# Mutations in a minibinder against PTS sugar transporter subunit IIA

The target was PTS sugar transporter subunit IIA from Anaerococcus.

Target sequence: MLSDILFLERMSKVDKVNDWETAIEIATKPLIDDESVKSEYVNDMISSINKYGPYIVIDDYIAIPHAISEENVNKQSMSLLSIKEPVDLLGNPVKLFIVLAPEDRDSHMQSLAELSELLMDEEKKDIFINGSLEEINELIKKGA

Starting binder sequence: QPPGEKWTKESVMAYHQRLIDEAQAELDAAKSSSSAGSPEGKKTIAMLERYLRRLHRFKPRMLYLFEVMEAQQ

Backbone model:
């Protein structure tokens, strides 16, 4: 269940960030703080984006930063950063950064698929982008 | 995704293709309806067209994401 790995303490909301690299760092901090990932995981995600382009932008305003990193992921986890003002990510405006930290490839697939299922509902997508953290948390607890 | 089944790349792509097919069928039905020209019919058609455009963008983005994941192995 997404709610087992993404919950209110792993969610943040800010008005503005300077760039997408900083957004990923801020989004990842709760996972660094609870030792789900090492701080180096931020660099793994940034390096992947620089190498492959903005493949993590899955929908208008939504990016899902992640990397395959056996060394820097201690525990399967997710975090979320909601930003009021869009941030440019290589030509793509983003307001929502959902970090995925998979323990293995199989759990990575399940997390992405479950998230994509939720995002296809127009009302749920709007809550993710524009809703309060409490509204987002309730949506995740209910599931698809 | 059917309950109790694990997602695969193939089942995710099939799911998103099914959403496209269903939305297209609904759009075709709305356009063929005798009420298609009414204010309510026009709103329904516009909403379905917008949703279908979003689905057509989303599916290839998911595929690209999976391909990058595979390349990282």
């Amino acid at each position: 269940m997404l709610s087992d790995i993404l919950f209110l303490e792993r969610m943040s909301k800010v008005d503005k960030v300077n760039d997408w690299e900083t957004a990923i760092e801020i989004a990842t901090k709760p996972l660094i703080d609870d030792e789900s990932v090492k701080s180096e995981y931020v660099n793994d995600m940034i390096s992947s984006i620089n190498k492959y382009g903005p493949y993590i932008v899955i929908d208008d305003y939504i990016a899902i930063p992640h990397a395959i990193s056996e060394e820097n992921v201690n525990k399967q986890s997710m975090s979320l950063l909601s930003i009021k003002e869009p941030v440019d990510l290589l030509g793509n405006p983003v307001k929502l950064f959902i970090v995925l930290a998979p323990e293995d490839r199989d759990s990575h697939m399940q997390s992405l698929a479950e998230l994509s299922e939720l995002l296809m509902d127009e009302e749920k997508k709007d809550i993710f982008i524009n809703g309060s953290l409490e509204e987002i948390n309730e949506l995740i607890k209910k599931g698809a | 995704q059917p309950p109790g089944e694990k997602w695969t790349k193939e089942s995710v792509m099939a799911y998103h293709q099914r959403l496209i097919d269903e939305a297209q069928a609904e759009l075709d039905a709305a356009k063929s309806s005798s009420s298609a020209g009414s204010p309510e019919g026009k709103k329904t058609i516009a909403m379905l067209e917008r949703y279908l455009r979003r689905l057509h963008r989303f599916k290839p983005r998911m595929l690209y994401l999976f391909e990058v994941m595979e390349a990282q192995q």

All structures and binding effects described here were predicted by computation, and none was measured.

Trial 1. As far as predicted binding went, Y51H was neutral. The tyrosine, on the binder's second helix, had lain against target E122. Histidine kept that contact and added a hydrogen bond to the glutamate. A new bond need not bring a net gain, since both partners must give up water to form it. The starting design remained the running best.

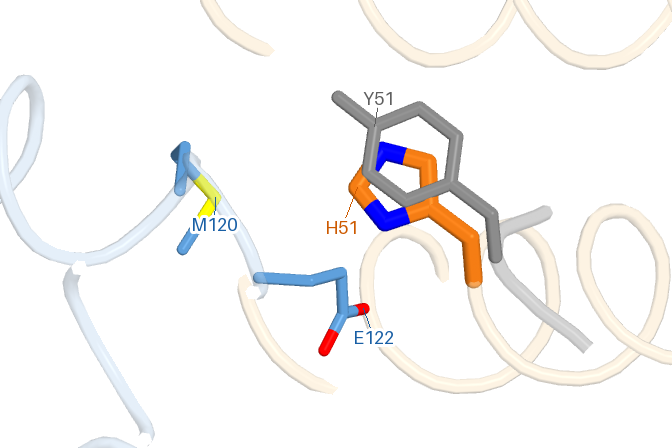
Y51H beside target M120 and E122, with the old side chain in gray, the new one in orange and target residues in blue. Throughout, dashed lines are the polar contacts of just the one model drawn; a bond that most other predictions lack is treated as absent in the text.

Trial 2. R57Y was expected to weaken binding. This arginine of the second helix had formed a salt bridge with target D60. Tyrosine rested against target I58 and D59 instead, and a few contacts appeared elsewhere. A neutral ring was probably a poor exchange for a positive charge beside this acidic loop, and the mutation was dropped.

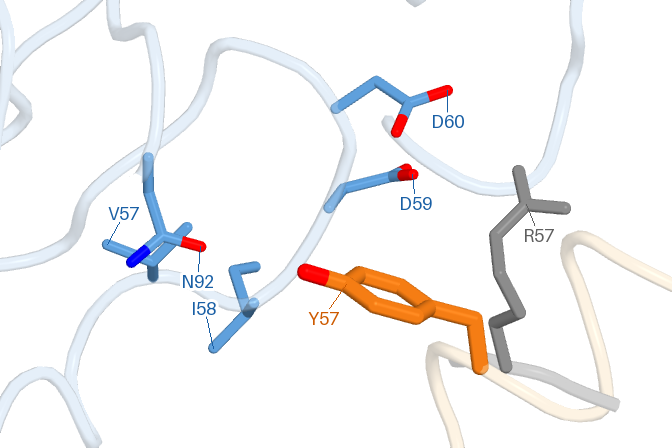
R57Y with target V57, I58, D59, D60 and N92.

Trial 3. The variant carrying M62Y and Q73A had a predicted affinity far below that of the running best. Binder M62, in the second helix, had touched target S116, and the terminal Q73 had touched target R105. The variant could not be placed reliably on the target. A rigid ring may have crowded the space that a flexible methionine filled, but the loss of the glutamine could also have contributed. Neither mutation was kept.

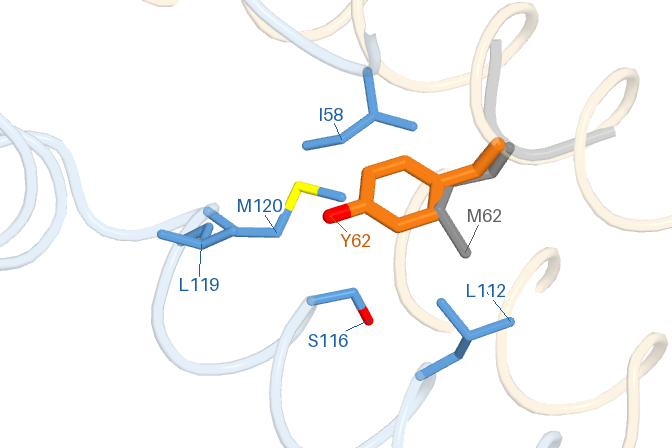
M62Y with target I58, L112, S116, L119 and M120.

Trial 4. With K6E and F66Q applied, binding was presumably much reduced. K6, in the binder's opening loop, had paired with target D106, while F66, in the second helix, had lain against target M109. No dependable model of the complex emerged. One mutation put a negative charge near an aspartate and the other offered a polar amide to a hydrophobic partner, so either might have been responsible. Both were discarded.

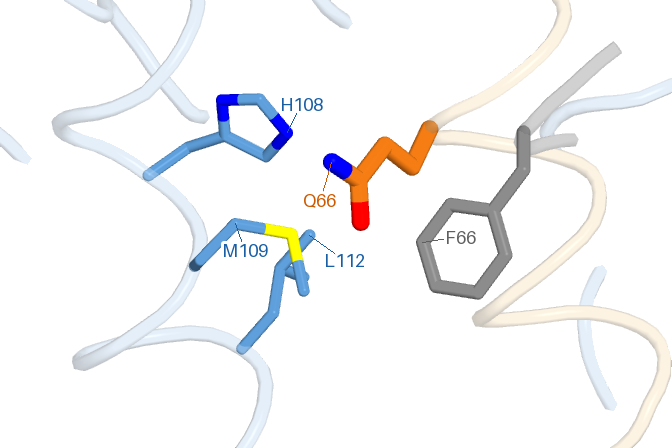
F66Q with target H108, M109 and L112.

Trial 5. With L55V and F66I in place, the binder appeared in the prediction to outbind the running best. Both sites lay on the second helix. Leucine had only grazed target M120, whereas valine settled against it, and isoleucine preserved the phenylalanine's contact with target M109. Binder M69 also reached target I68, although binder H16 lost its hydrogen bond to target S116. Compact, branched side chains may have fitted the methionines more closely, but their separate effects were unknown. The pair was carried forward.

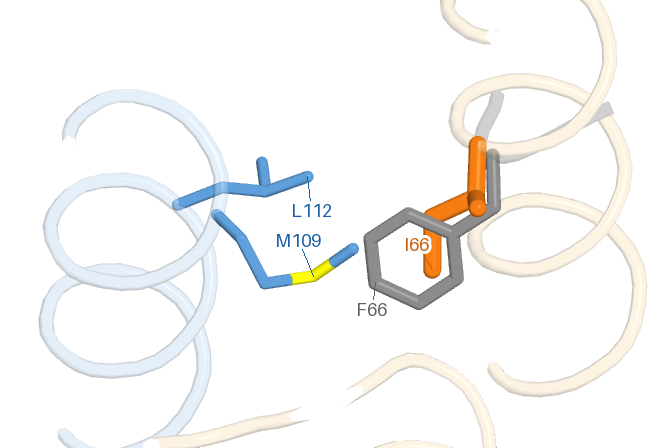
F66I with target M109 and L112.

Trial 6. In this binder, L19I boosted predicted binding. Leucine and isoleucine both met target M120 from the first helix, so the visible differences lay among their neighbours. Binder Y15 now touched M120 and binder H16 regained its hydrogen bond to target S116, while binder R54 lost its contacts with M120. Moving the branch nearer the backbone may have seated the first helix better. This variant became the running best.

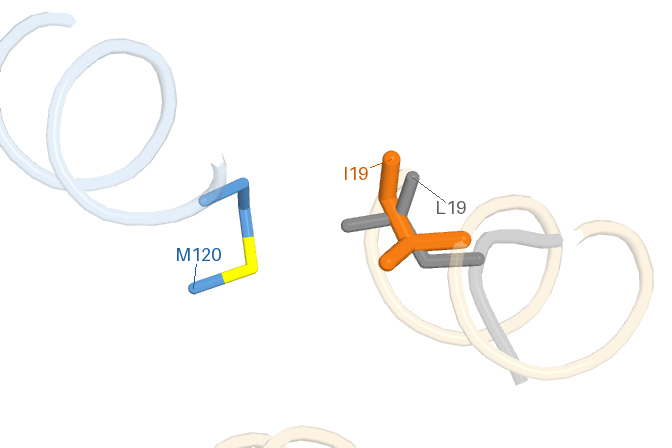
L19I with target M120.

Trial 7. For predicted binding, the combination of Y15L and V68T was neutral. On the first helix, tyrosine had touched target E117 and M120, whereas leucine touched target A113 and E117. On the second, threonine retained the valine's contacts with target Y52 and Y55. Binder R54 gained a hydrogen bond to the target backbone at M120, and binder W7 lost one involving target Q110. These exchanges seemingly balanced, and the running best stood.

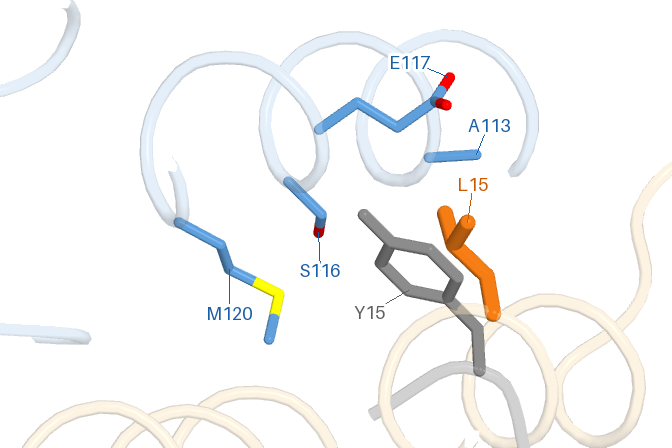
Y15L with target A113, S116, E117 and M120.

Trial 8. R54M was expected to weaken binding severely. From the second helix, the arginine had formed salt bridges with target D59 and E122 and a hydrogen bond to the backbone of target L119, despite the like charge of target K125 nearby. Methionine could supply none of these interactions. The binder shifted, leaving M54 only brushing target A113 and breaking the salt bridge between binder K6 and target D106. The arginine thus seemed to anchor the whole arrangement, and it was retained.

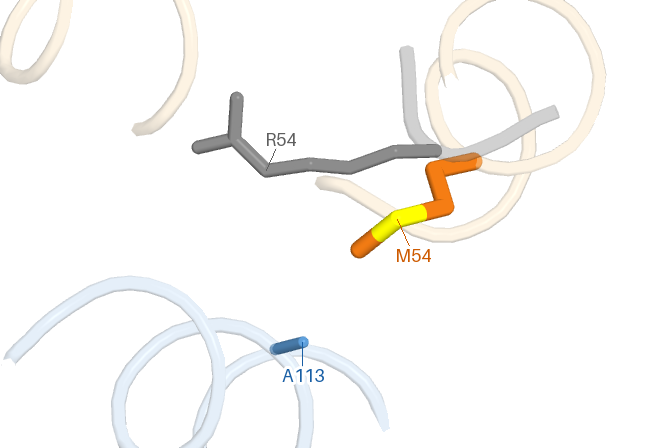
R54M with target A113, the old binder being laid onto the new pose.

Trial 9. In the variant with K6R and R61Q, modelled affinity fell far below that of the running best. Binder K6 had formed its salt bridge with target D106, and R61, on the second helix, had lain against target I58. The prediction settled on no trustworthy placement. Because K6R conserved its charge, suspicion fell on the charge removed near the target's acidic loop, although the pairing left this unresolved. Both mutations were set aside.

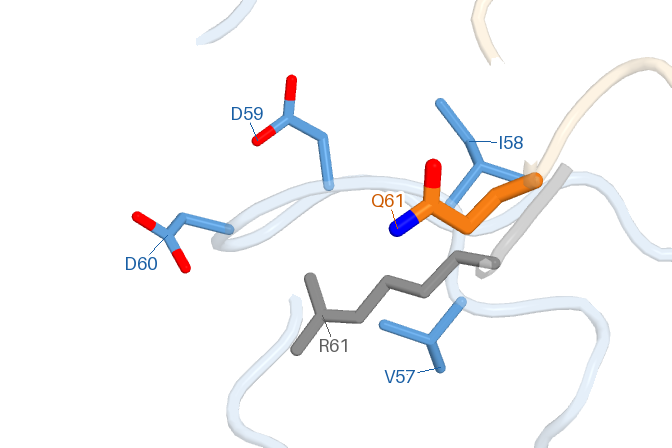
R61Q with target V57, I58, D59 and D60.

Trial 10. With F58R and A71S applied to the second helix, binding was presumably greatly reduced. The phenylalanine had nestled among target I58, D59, S116, L119 and M120. Arginine formed a salt bridge with D59 and hydrogen bonds to S116 and the surrounding backbone, while serine kept the alanine's contact with target Y52. Burying a charge in a largely hydrophobic site plausibly cost more than the new bonds repaid, though A71S was not tested separately. The running best was unchanged.

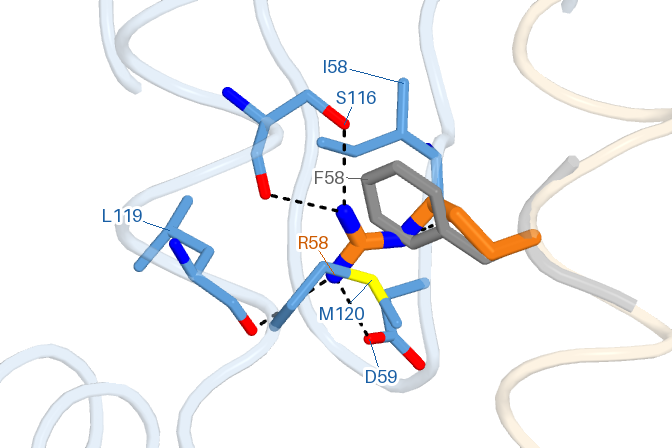
F58R with target I58, D59, S116, L119 and M120.

Trial 11. With I19V and R61K in place, the modelled binder appeared to match the running best. Valine still touched target M120, and lysine still touched target I58. Binder L65 gained a contact with target I64, while binder F58 lost one with target L119. Each mutation conserved the character of its position, branched and hydrophobic at 19 and positive at 61, which probably explained the tolerance. Neither was adopted.

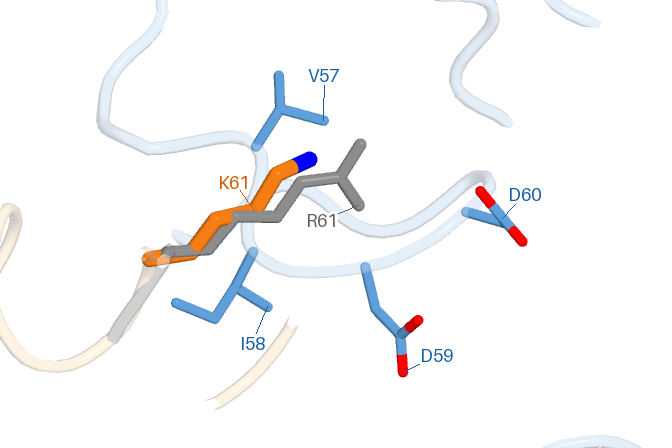
R61K with target V57, I58, D59 and D60.

Trial 12. In this binder, M47R sharply reduced predicted binding. Neither side chain made lasting contact with the target from this site on the second helix. Elsewhere, binder R50 gained a salt bridge with target E122, while binder W7 and Y15 rearranged their contacts. These changes did not explain so large a loss, and a disturbance of the binder's own packing was only a possibility. Methionine was retained.

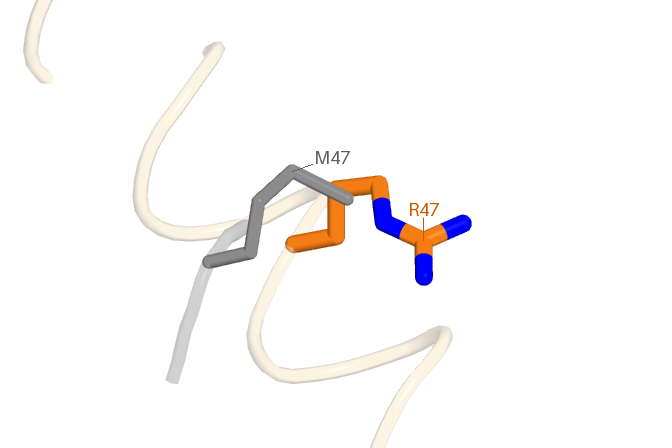
M47R, with no target residue close enough to be drawn.

Trial 13. V68T on its own was neutral for predicted binding. Threonine, which has nearly the shape of valine, lay against target Y52 and Y55 just as valine had, and binder Q72 gained a hydrogen bond to that Y55. The target's tyrosines evidently accepted a small branched neighbour with or without a hydroxyl group. Valine stayed in the running best.

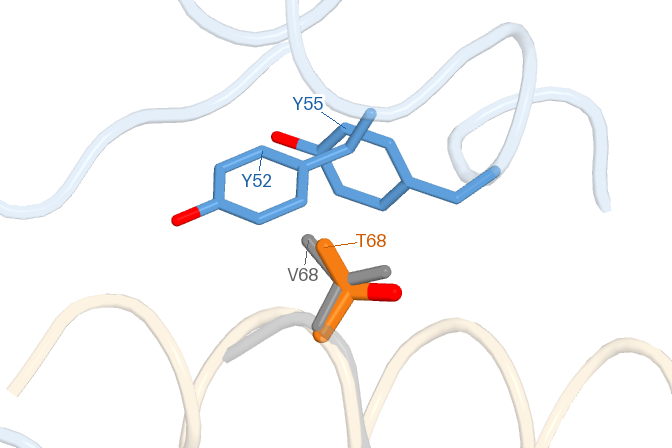
V68T with target Y52 and Y55.

Trial 14. T8R together with F58Y was expected to weaken binding greatly. In the binder's opening loop, threonine and arginine alike scarcely reached target M109. Tyrosine at binder position 58 formed a hydrogen bond with target D59 but lost the phenylalanine's contact with target I58. As in trial 10, added polarity at this enclosed position accompanied a large loss, suggesting a preference for a plain hydrophobic ring, although T8R could have shared the blame. The pair was rejected.

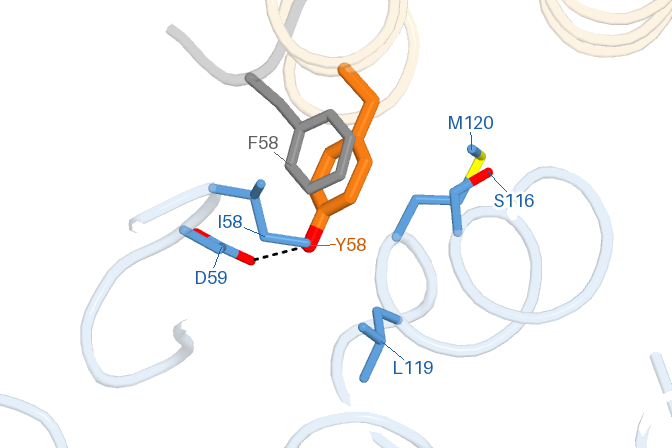
F58Y with target I58, D59, S116, L119 and M120.

Trial 15. The variant with Y15L and Y51H had increased predicted affinity relative to the running best. Leucine again traded target M120 for A113 while keeping E117. Histidine gave up the tyrosine's hydrogen bond to the target backbone at M120 and bonded to target E122, while binder R54 took up a bond to that backbone. Y51H had been neutral in the starting design, as had Y15L alongside V68T, so the gain may have depended on their combination or on the mutations adopted since the start. Both were carried forward.

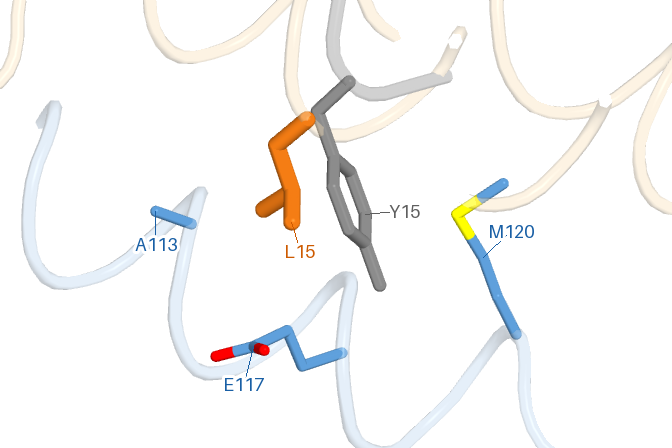
Y15L with target A113, E117 and M120.

Trial 16. With W7T and R61H applied, binding was presumably far weaker. The tryptophan had extended from the binder's opening loop across target M109, Q110 and A113, and the arginine had lain against target I58. The variant yielded no credible bound structure. Threonine was probably too small to cover the same surface, and histidine would be mostly uncharged beside the acidic loop, so either mutation could have done the damage. Neither was kept.

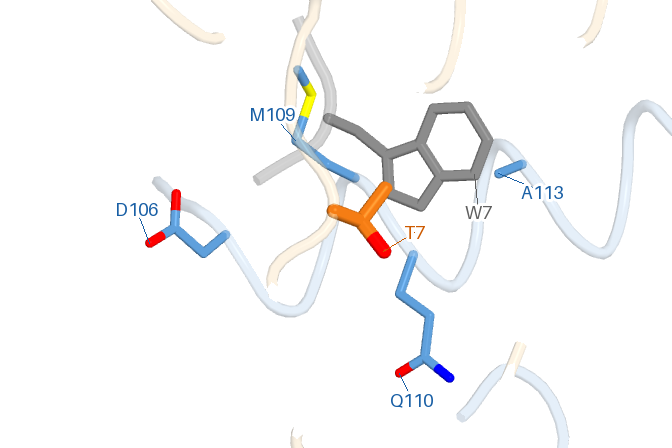
W7T with target D106, M109, Q110 and A113.

The best design overall was that of trial 15, which carried Y15L, L19I, Y51H, L55V and F66I. Its interface was modelled with confidence, and it was predicted to bind far better than the starting design.

Final binder sequence: QPPGEKWTKESVMALHQRIIDEAQAELDAAKSSSSAGSPEGKKTIAMLERHLRRVHRFKPRMLYLIEVMEAQQ

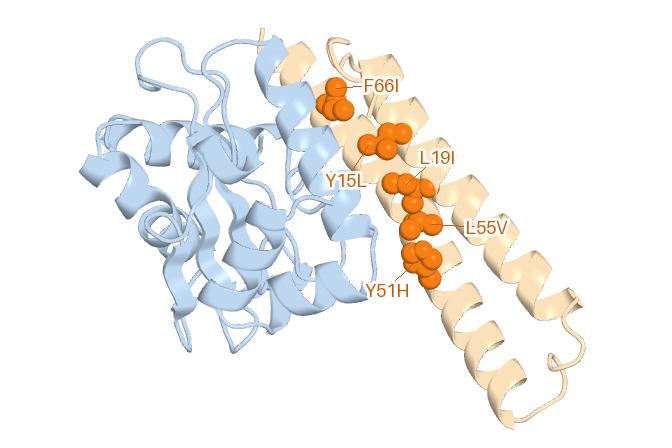
The final complex, with the target in pale blue, the binder in pale orange and the side chains that differ from the start as orange spheres.

The predictions favored a binder that covered the target's hydrophobic surface from M109 to M120 with closely fitting side chains. Phenylalanine at binder position 58 filled the site between target I58, L119 and M120. Branched aliphatic residues at binder positions 19 and 55 met target M120, isoleucine at 66 met target M109 and L112, and W7 and L15 lay over target A113. Binder position 68 accepted valine or threonine against the target's tyrosines.

Around this core, the predictions favored positive charge facing the target's acidic residues, most clearly binder R54 at target D59 and E122, and also binder R57 near target D60. Arginine or lysine served at binder position 61, binder K6 paired with target D106, and binder H16 and H51 formed hydrogen bonds with target S116 and E122, respectively.

The predictions argued against R54M, R57Y and M47R, even though the last lay away from the interface. On the weaker evidence of paired mutations, they also disfavored polar groups at binder positions 58 and 66, tyrosine at 62, loss of charge at 61, and replacement of K6 or W7. Additional hydrogen bonds were, by themselves, a poor guide to predicted improvement.